Editing a nanobody against a greasy helix flanked by charged and polar loops

This site on the target poses a mixed chemical problem. One part is a small greasy surface: L58, A59, V62 and A63 on helices, with M35 and L37 on nearby strands. Around it sit polar and charged neighbors: D30 and G31 on one side, S53, S54, G55 and S56 on another, and E65 just past the helix. A binder has to bury oily side chains against the first group while satisfying the second, and G55 and the alanines offer little side chain to hold.

The target is a pyridoxamine 5'-phosphate oxidase family protein from Actinomycetes, possibly one domain of it.

Target sequence: MQDERLTVIDPDECASLLRGSHLGRIALTDGDLPMILPVNFVVDDGDVVFRTSSGSLLAAAVAREPMAFEIDGIEARTRTGWSVLVRGHAQEVTDPAEVVRLEELELVPWAPGDRPHYIRVSAAQTSGRRITVPPVPSEYWG

The binder is a nanobody of 114 residues, and both chains are numbered sequentially.

Starting binder sequence: QVQLQESGGGLVQAGGSLRLSCAASGSISSMYAWGWYRQAPGKQREFVAISTSRRIVTAGSVKGRFTISRDNAKNTVYLQMNSLEPEDTAVYYCNVDVSFIDYWGQGTQVTVSA

Predicted structure:
């Protein structure tokens, strides 16, 4: 029972959870310390794509640095939930044809300000984990 | 909370040099990144050079010709532009990233004549 509560999410379900979400967390190294920040995103051919205005995210993408991306969902009342982690290398999308195509995916950042740069994290690894409720006998709800 | 003021733009002949300055007012003690961007007529704004705690990145089109630098005592950042070409004509903007909030200057015009 205890071991069955923590399970691996298969790749197709990880992809489905990613497609069903629009807010996640990007992680990178800044100097000798990690940083994490929320980003709106879309999935394109298995990769994570988000927009940025300037600064550390753009510099990291130009340098093709590694990044991690995470989404999750929880139900606090039952103490259940799931998470999906994508690990890969960042790059800025600069090909005009690709930018036009990505604009059609309607990636709209919620934070104010112009964010003209598209950043792709090429998914080298995608993994997921789920914590479920224990089984409940059917008479309990009957 | 942070105000930025660019200066040093102007008209210059191809092959010439300019040095842009950007003075910051207000506290930037938690600055994560800073740099220069430009926007030519009819084009999207593009980065020119960005400095973070890890590195400086420079756009390929200006690499080797433009150099970014900083004077911490004066709270000022610079862009040294050498070997200027007509395609470098644009409004140049200073930017600082303080706790993931972007602050932008008003821009300074650089015009490079043939």
């Amino acid at each position: 029972m205890q071991d069955e509560r923590l399970t691996v999410i298969d790749p197709d379900e990880c992809a489905s959870l990613l497609r069903g979400s629009h807010l996640g967390r990007i992680a990178l190294t800044d100097g000798d310390l990690p940083m994490i920040l929320p980003v709106n995103f879309v999935v394109d051919d298995g990769d994570v794509v988000f927009r940025t205005s300037s600064g550390s995210l753009l510099a990291a993408a130009v340098a093709r640095e590694p990044m991690a991306f995470e989404i999750d969902g929880i139900e606090a009342r039952t103490r259940t939930g799931w998470s999906v982690l994508v690990r890969g290398h960042a790059q800025e999308v600069t090909d005009p044809a690709e930018v036009v195509r990505l604009e059609e995916l309607e990636l709209v950042p919620w934070a104010p300000g112009d964010r003209p740069h598209y950043i792709r994290v090429s998914a080298a690894q995608t993994s997921g984990r789920r914590i479920t409720v224990p089984p409940v006998p059917s008479e309990y709800w009957g | 909370q942070v105000q930025l003021q660019e200066s040093g733009g102007g008209l210059v002949q191809a092959g010439g040099s300019l040095r842009l300055s950007c003075a910051a007012s207000g506290s930037i003690s938690s600055m994560y990144a800073w740099g220069w961007y430009r926007q030519a007529p009819g084009k999207q704004r593009e980065f020119v050079a960005i400095s973070t705690s890890r590195r400086i990145v420079t756009a390929g089109s200006v690499k080797g010709r433009f150099t970014i630098s900083r004077d911490n005592a004066k709270n000022t950042v610079y862009l040294q532009m050498n070997s200027l070409e007509p395609e470098d004509t644009a409004v140049y903007y200073c930017n600082v990233d303080v706790s993931f909030i972007d602050y932008w200057g008003q821009g300074t015009q650089v015009t490079v004549s043939a």

In the starting model, the binder's I50, V57 and F47 cover the helix, F100 covers M35 and L37, R54 and R55 pair with E65, and S53, N95 and D102 hydrogen-bond to the loops. Every structure here is a model, and every binding effect is a prediction scored from such models, not a measurement.

1. The first mutant combines Y32N in CDR1, S53R and R54K in CDR2, and F100K in CDR3, and together the edits are predicted to leave the binder no more or less sticky toward the target than the best design so far. R53 replaces hydrogen bonds to D30 and the backbone of G31 with a salt bridge to D30. K54 keeps the salt bridge to E65, while K100 keeps L37 but loses M35. Position 32 has little contact either way. Gains in charge pairing may offset the lost greasy contact, though the edits can't be separated. None is carried forward.

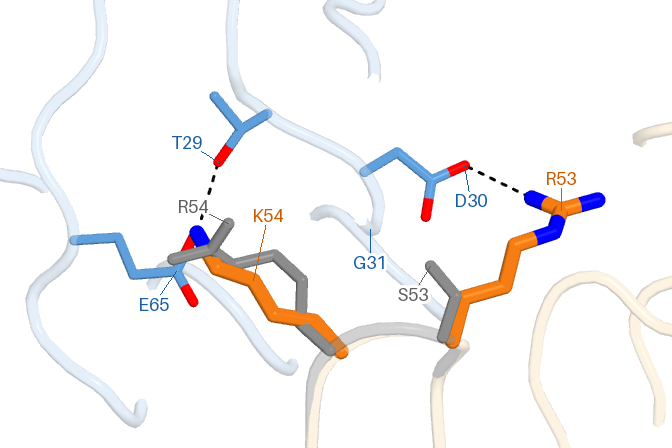
Close-up of R54K and S53R with target residues T29, D30, G31 and E65; the old side chains are gray, the new ones orange and the target's residues blue. In every panel, a dashed line is a polar contact in that particular model; some don't hold up in repeat predictions, and the text doesn't count them.

2. F100Y, in CDR3, is predicted to be neutral for binding. F100 lies on the target's M35 and L37; Y100 keeps both contacts and adds a hydrogen bond to D30. An aromatic ring suits this greasy spot, and the added hydroxyl brings some polarity within reach of the aspartate. R54 loses its packing on D30 in the same model, which may help explain why the new bond brings no net gain. The best design so far keeps F100.

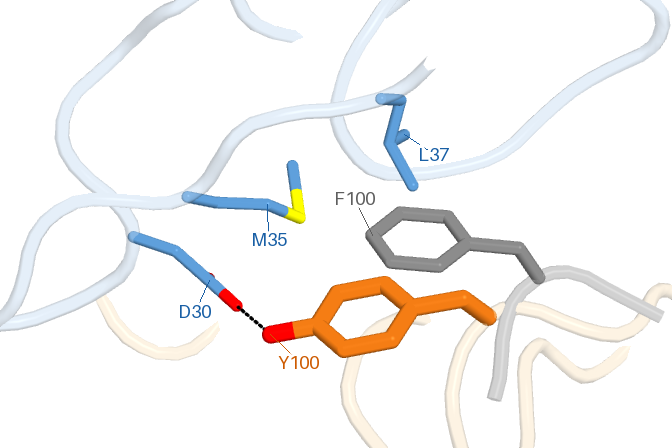
Close-up of F100Y with target residues D30, M35 and L37.

3. The next mutant carries R54K and R55I in CDR2 with N95L and D102V in CDR3, and the computed call on binding is strongly unfavorable. Before the edits, R54 and R55 both pair with E65, N95 hydrogen-bonds to S54, and D102 hydrogen-bonds to S53 and S54. The model of the mutant is too uncertain to show what replaces these contacts. L95 and V102 can't form side-chain hydrogen bonds to the serines, a plausible source of trouble, but the four edits came together and the blame can't be assigned. All are dropped.

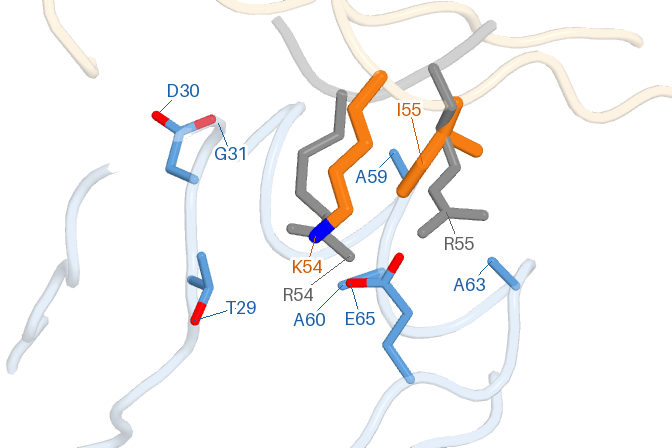
Close-up of R54K and R55I with target residues T29, D30, G31, A59, A60, A63 and E65.

4. I50A trims a central CDR2 side chain, and its predicted affinity for the target is seemingly lower than that of the best design so far. I50 packs on G55, L58 and A59, where the loop meets the helix. The mutant gives no trustworthy interface model, so its new contacts can't be read. The likely reason is size: alanine offers much less greasy surface to cover L58 and A59. I50 stays.

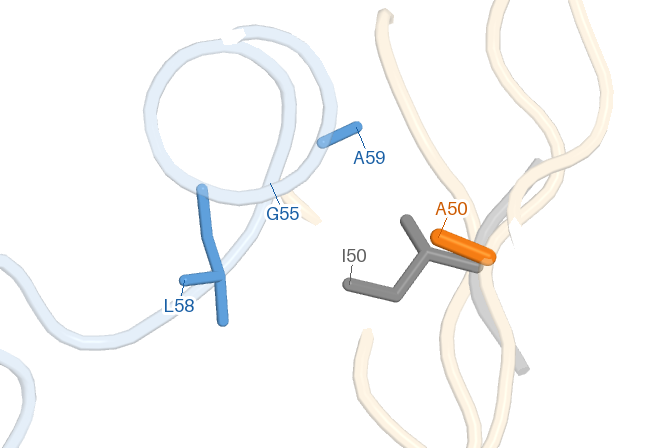
Close-up of I50A with target residues G55, L58 and A59.

5. For D97E, in CDR3, we'd expect binding to be stronger than that of the best design so far. D97 makes only slight contact with G55 and S56. E97 packs on G55 and hydrogen-bonds to both the side chain and the backbone of S56. The acid is unchanged in charge but one carbon longer, and that extra reach probably lets it engage the serine loop. The model loses the hydrogen bond from S53 to the backbone of G31, evidently a tolerable cost. E97 is carried forward.

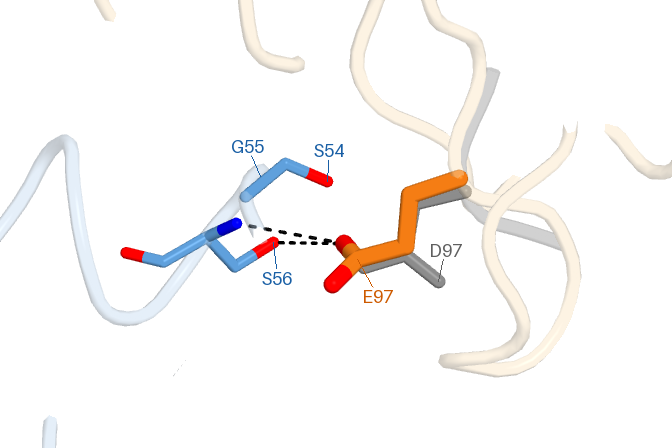
Close-up of D97E with target residues S54, G55 and S56.

6. E97T changes the same CDR3 position again, and is predicted to render the binder much less sticky toward the target. E97 had been packing on G55 and hydrogen-bonding to S56 in two ways. No dependable interface model emerges for the mutant, so what T97 does there is unknown. Threonine can still hydrogen-bond, but it is shorter and uncharged, so it probably can't reproduce what glutamate does here. E97 stays.

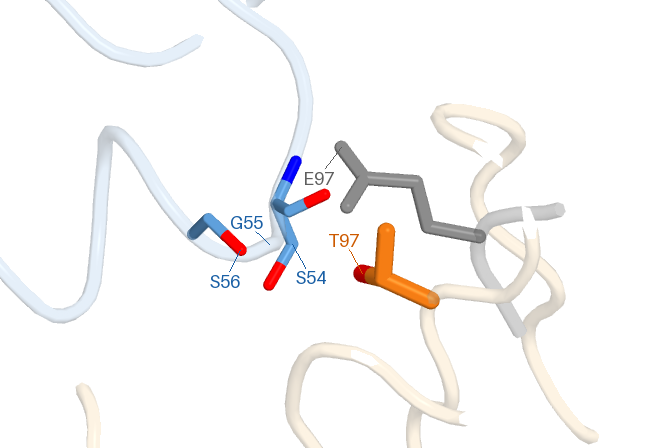
Close-up of E97T with target residues S54, G55 and S56.

7. R54A removes a long charged side chain from CDR2 and is predicted to be neutral for binding. In the best design so far, R54 packs on G31 and hydrogen-bonds to its backbone; A54 has only faint contact with D30 and G31. Losing a hydrogen bond at no predicted cost suggests that this arginine contributes little overall, perhaps because a long, flexible side chain is costly to hold in place. R54 nonetheless remains in the design.

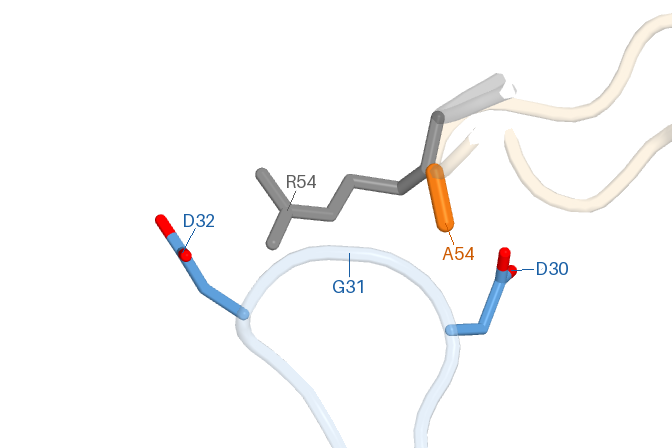
Close-up of R54A with target residues D30, G31 and D32.

8. This mutant joins V57D in CDR2 with N95G, F100D and D102Q in CDR3, and the predicted effect on binding comes out strongly unfavorable. V57 had packed on A59 and V62, F100 on M35 and L37, while N95 and D102 hydrogen-bonded to the serine loop. The mutant's own contacts can't be read with any confidence. Two of the edits put a negative charge against greasy target residues, a likely problem, but no single edit can be held responsible. None is kept.

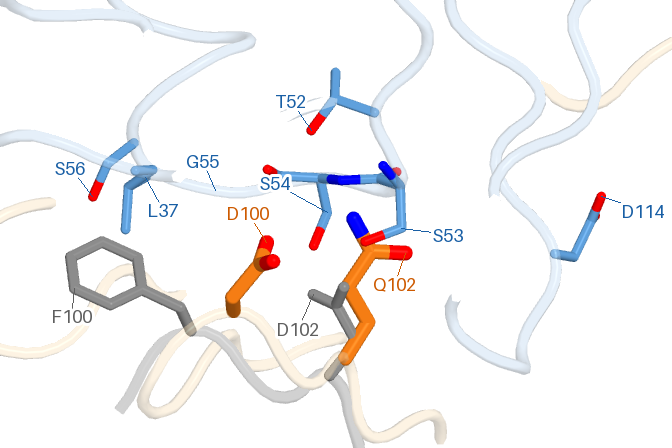
Close-up of D102Q and F100D, with the variant laid onto the earlier design's pose, and target residues L37, T52, S53, S54, G55, S56 and D114.

9. With I50W and S53Y in CDR2 and F100N and D102T in CDR3, the mutant's predicted affinity is seemingly far lower than that of the best design so far. I50 had packed on L58 and A59, S53 had hydrogen-bonded to D30, F100 had covered M35 and L37, and D102 had bonded to S53 and S54. The mutant's interface is not modelled reliably. Bulky W50 may crowd the helix, and polar N100 suits M35 and L37 poorly, but the effects are entangled. The design goes on unchanged.

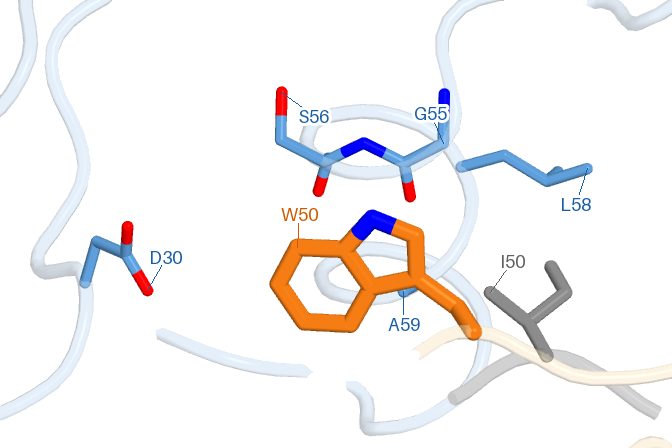
Close-up of I50W with target residues D30, G55, S56, L58 and A59.

10. For the mutant with S53T and R55K in CDR2 and E97A and D102E in CDR3, we'd expect binding to be much weaker than that of the best design so far. S53T and R55K are mild swaps beside D30 and E65, and D102E preserves the charge facing S53 and S54. E97A is the drastic one, since alanine has nothing with which to hydrogen-bond to S56. That fits the loss seen with E97T, but the uncertain model can't confirm it and the group hides each share. All four are set aside.

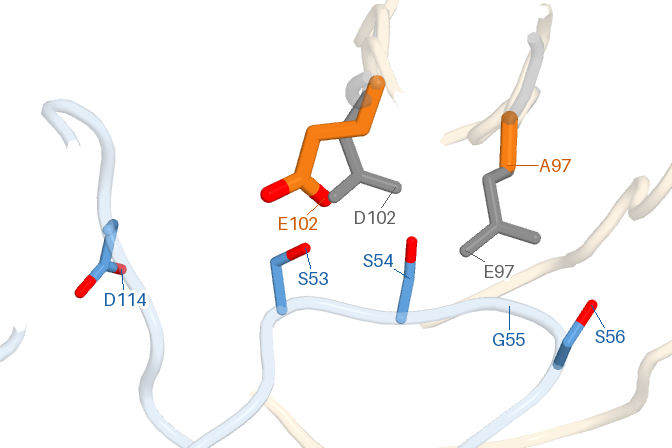
Close-up of D102E and E97A, with the variant laid onto the earlier design's pose, and target residues S53, S54, G55, S56 and D114.

11. A33I enlarges a small CDR1 side chain, and the prediction is a binder much less sticky toward the target. A33 packs directly on G55. The mutant yields no interface model firm enough to interpret, but the likely cause is bulk: isoleucine is considerably larger, and the close approach to the glycine may leave no room for it. A33 stays.

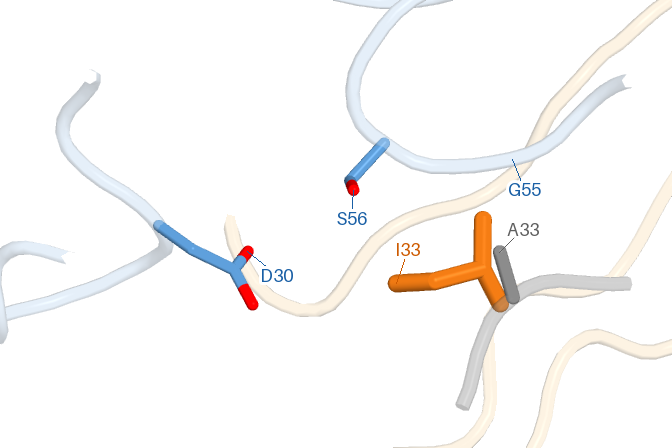
Close-up of A33I with target residues D30, G55 and S56.

12. I50G strips the CDR2 side chain away entirely and is predicted to be strongly unfavorable for binding. I50 packs on L58 and A59, and glycine has no side chain to take its place. Again the mutant's pose is too uncertain to read. The larger predicted loss than with I50A fits the idea that greasy volume matters here, and glycine may also loosen the loop. I50 stays.

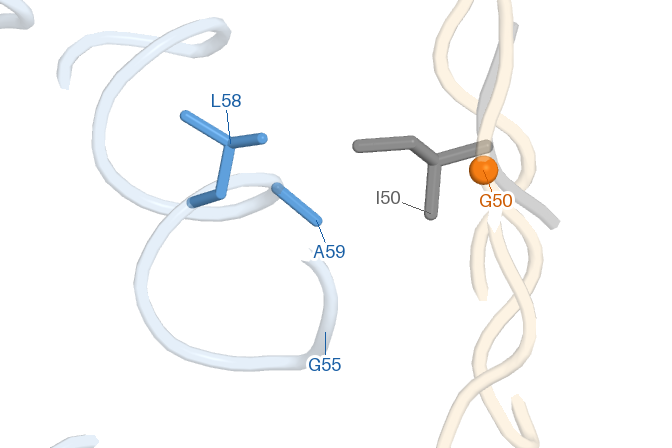
Close-up of I50G with target residues G55, L58 and A59.

13. R55I, in CDR2, is evaluated alone this time, and the predicted call is favorable. R55 packs on A63 and E65 and forms a salt bridge with E65; I55 gives that up and packs on A59. A greasy side chain probably suits the alanine surface of the helix better than a charged one. Nearby, V57 gains packing on A63, and S53 regains its hydrogen bond to the backbone of G31. I55 is carried forward, which also suggests that this edit alone need not explain the failure of the earlier group containing it.

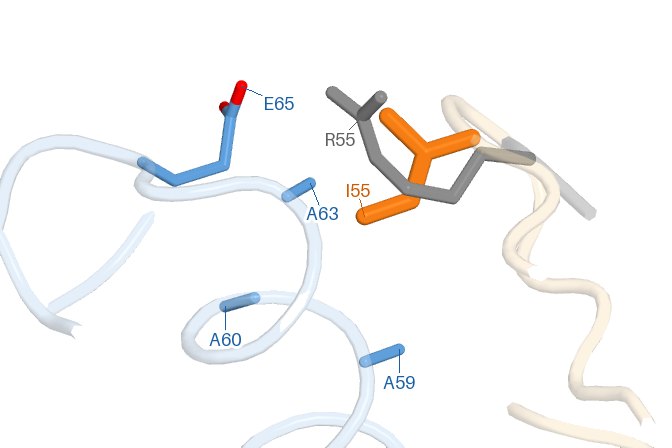
Close-up of R55I with target residues A59, A60, A63 and E65.

14. F100Y returns in the updated design, and its predicted affinity is seemingly the same as that of the best design so far. As before, Y100 keeps the packing on M35 and L37 and adds a hydrogen bond to D30. The contacts alone would suggest a gain, so they don't explain the flat result; perhaps the hydroxyl's loss of water offsets the bond. F100 remains for now.

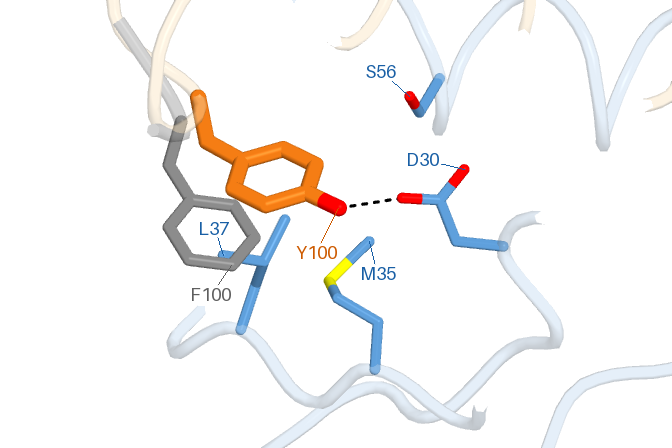
Close-up of F100Y with target residues D30, M35, L37 and S56.

15. For R54N, in CDR2, we'd expect binding on par with that of the best design so far. R54 packs on T29 and G31 and pairs with E65. N54 gives up the salt bridge but hydrogen-bonds to the backbone of G31 and still packs on that residue. A short polar side chain seems to be an adequate substitute, in line with the neutral result for R54A. R54 is retained.

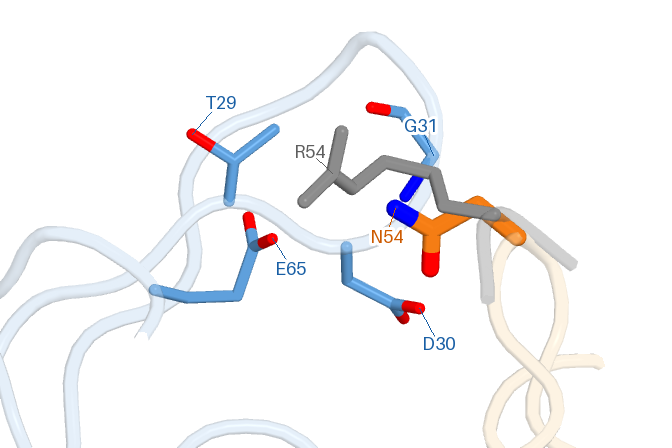
Close-up of R54N with target residues T29, D30, G31 and E65.

16. Y32N in CDR1, R54S in CDR2 and F100Y in CDR3 come together in a mutant predicted to be stickier toward the target than the best design so far. N32 has only slight contact with D30 and S56, where Y32 had packed. S54 drops the salt bridge to E65, and Y100 adds its hydrogen bond to D30. I55 shifts from A59 to E65. F100Y alone was neutral, so the gain may lie in the combination, but the contacts don't settle it. All three edits are carried forward.

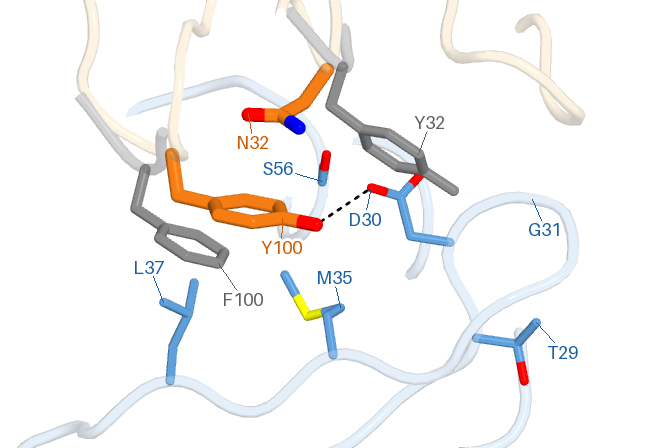
Close-up of F100Y and Y32N with target residues T29, D30, G31, M35, L37 and S56.

17. M31A and W34Y in CDR1, S53N in CDR2 and D102S in CDR3 form a mutant predicted to be favorable for binding. Positions 31 and 34 have no steady target contact before or after. S53 had bonded to the backbone of G31; N53 instead packs on D30 and hydrogen-bonds to it, while S54 takes up the G31 backbone. S102 hydrogen-bonds to S54 where D102 had bonded to S53. N32 now hydrogen-bonds to S56, and I55 is back on A59. Better polar matching is a reasonable inference, but no one edit earns the credit. All four are carried forward.

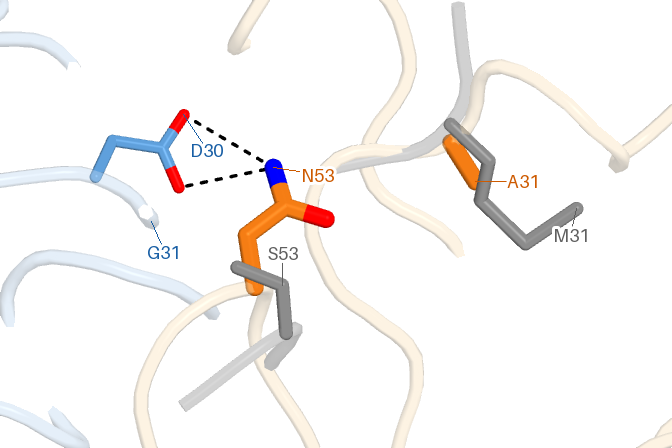
Close-up of S53N and M31A with target residues D30 and G31.

This last mutant is the overall best, predicted to bind far better than the starting design, with a confidently modelled interface. It differs from the start by M31A, Y32N, W34Y, S53N, R54S, R55I, D97E, F100Y and D102S.

Final binder sequence: QVQLQESGGGLVQAGGSLRLSCAASGSISSANAYGWYRQAPGKQREFVAISTNSIIVTAGSVKGRFTISRDNAKNTVYLQMNSLEPEDTAVYYCNVEVSYISYWGQGTQVTVSA

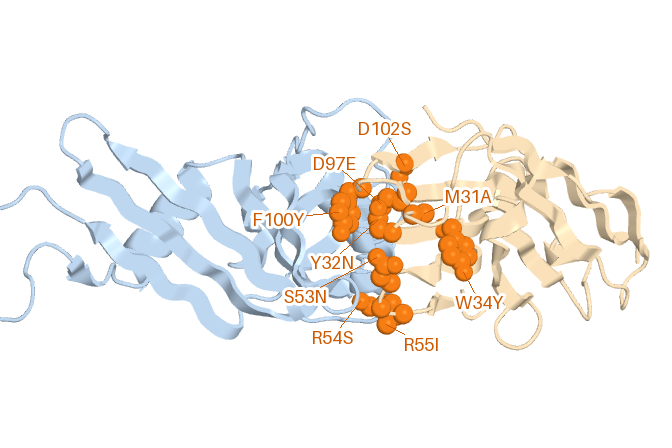
The whole final complex, with the target pale blue, the binder pale orange and the side chains that differ from the start shown as orange spheres.

What this target wants from a binder, as far as the predictions go, is a greasy center with a precise polar rim. Position 50 calls for a mid-sized greasy side chain: isoleucine is favored over alanine and, more strongly, over glycine, while tryptophan was seen only in a failing group. Position 55 favors isoleucine over arginine against the helix alanines, even at the cost of a salt bridge with E65. Position 33 should stay small beside G55. Position 97 wants glutamate, long enough to reach S56; aspartate is predicted to be weaker and threonine much weaker.

Other positions leave more freedom or more doubt. Position 100 accepts phenylalanine or tyrosine over M35 and L37; aspartate and asparagine appear only in failing groups, and lysine in a neutral one. Position 54 tolerates alanine or asparagine in place of arginine, so a long charge there seems dispensable. Asparagine at 32 and 53 and serine at 102 belong to the best design, but their separate worth is untested. N95 and V57 are best left alone, since their replacements came only in groups that failed. Above all, the predictions favor avoiding lost greasy volume at 50, added bulk at 33 and a shortened side chain at 97.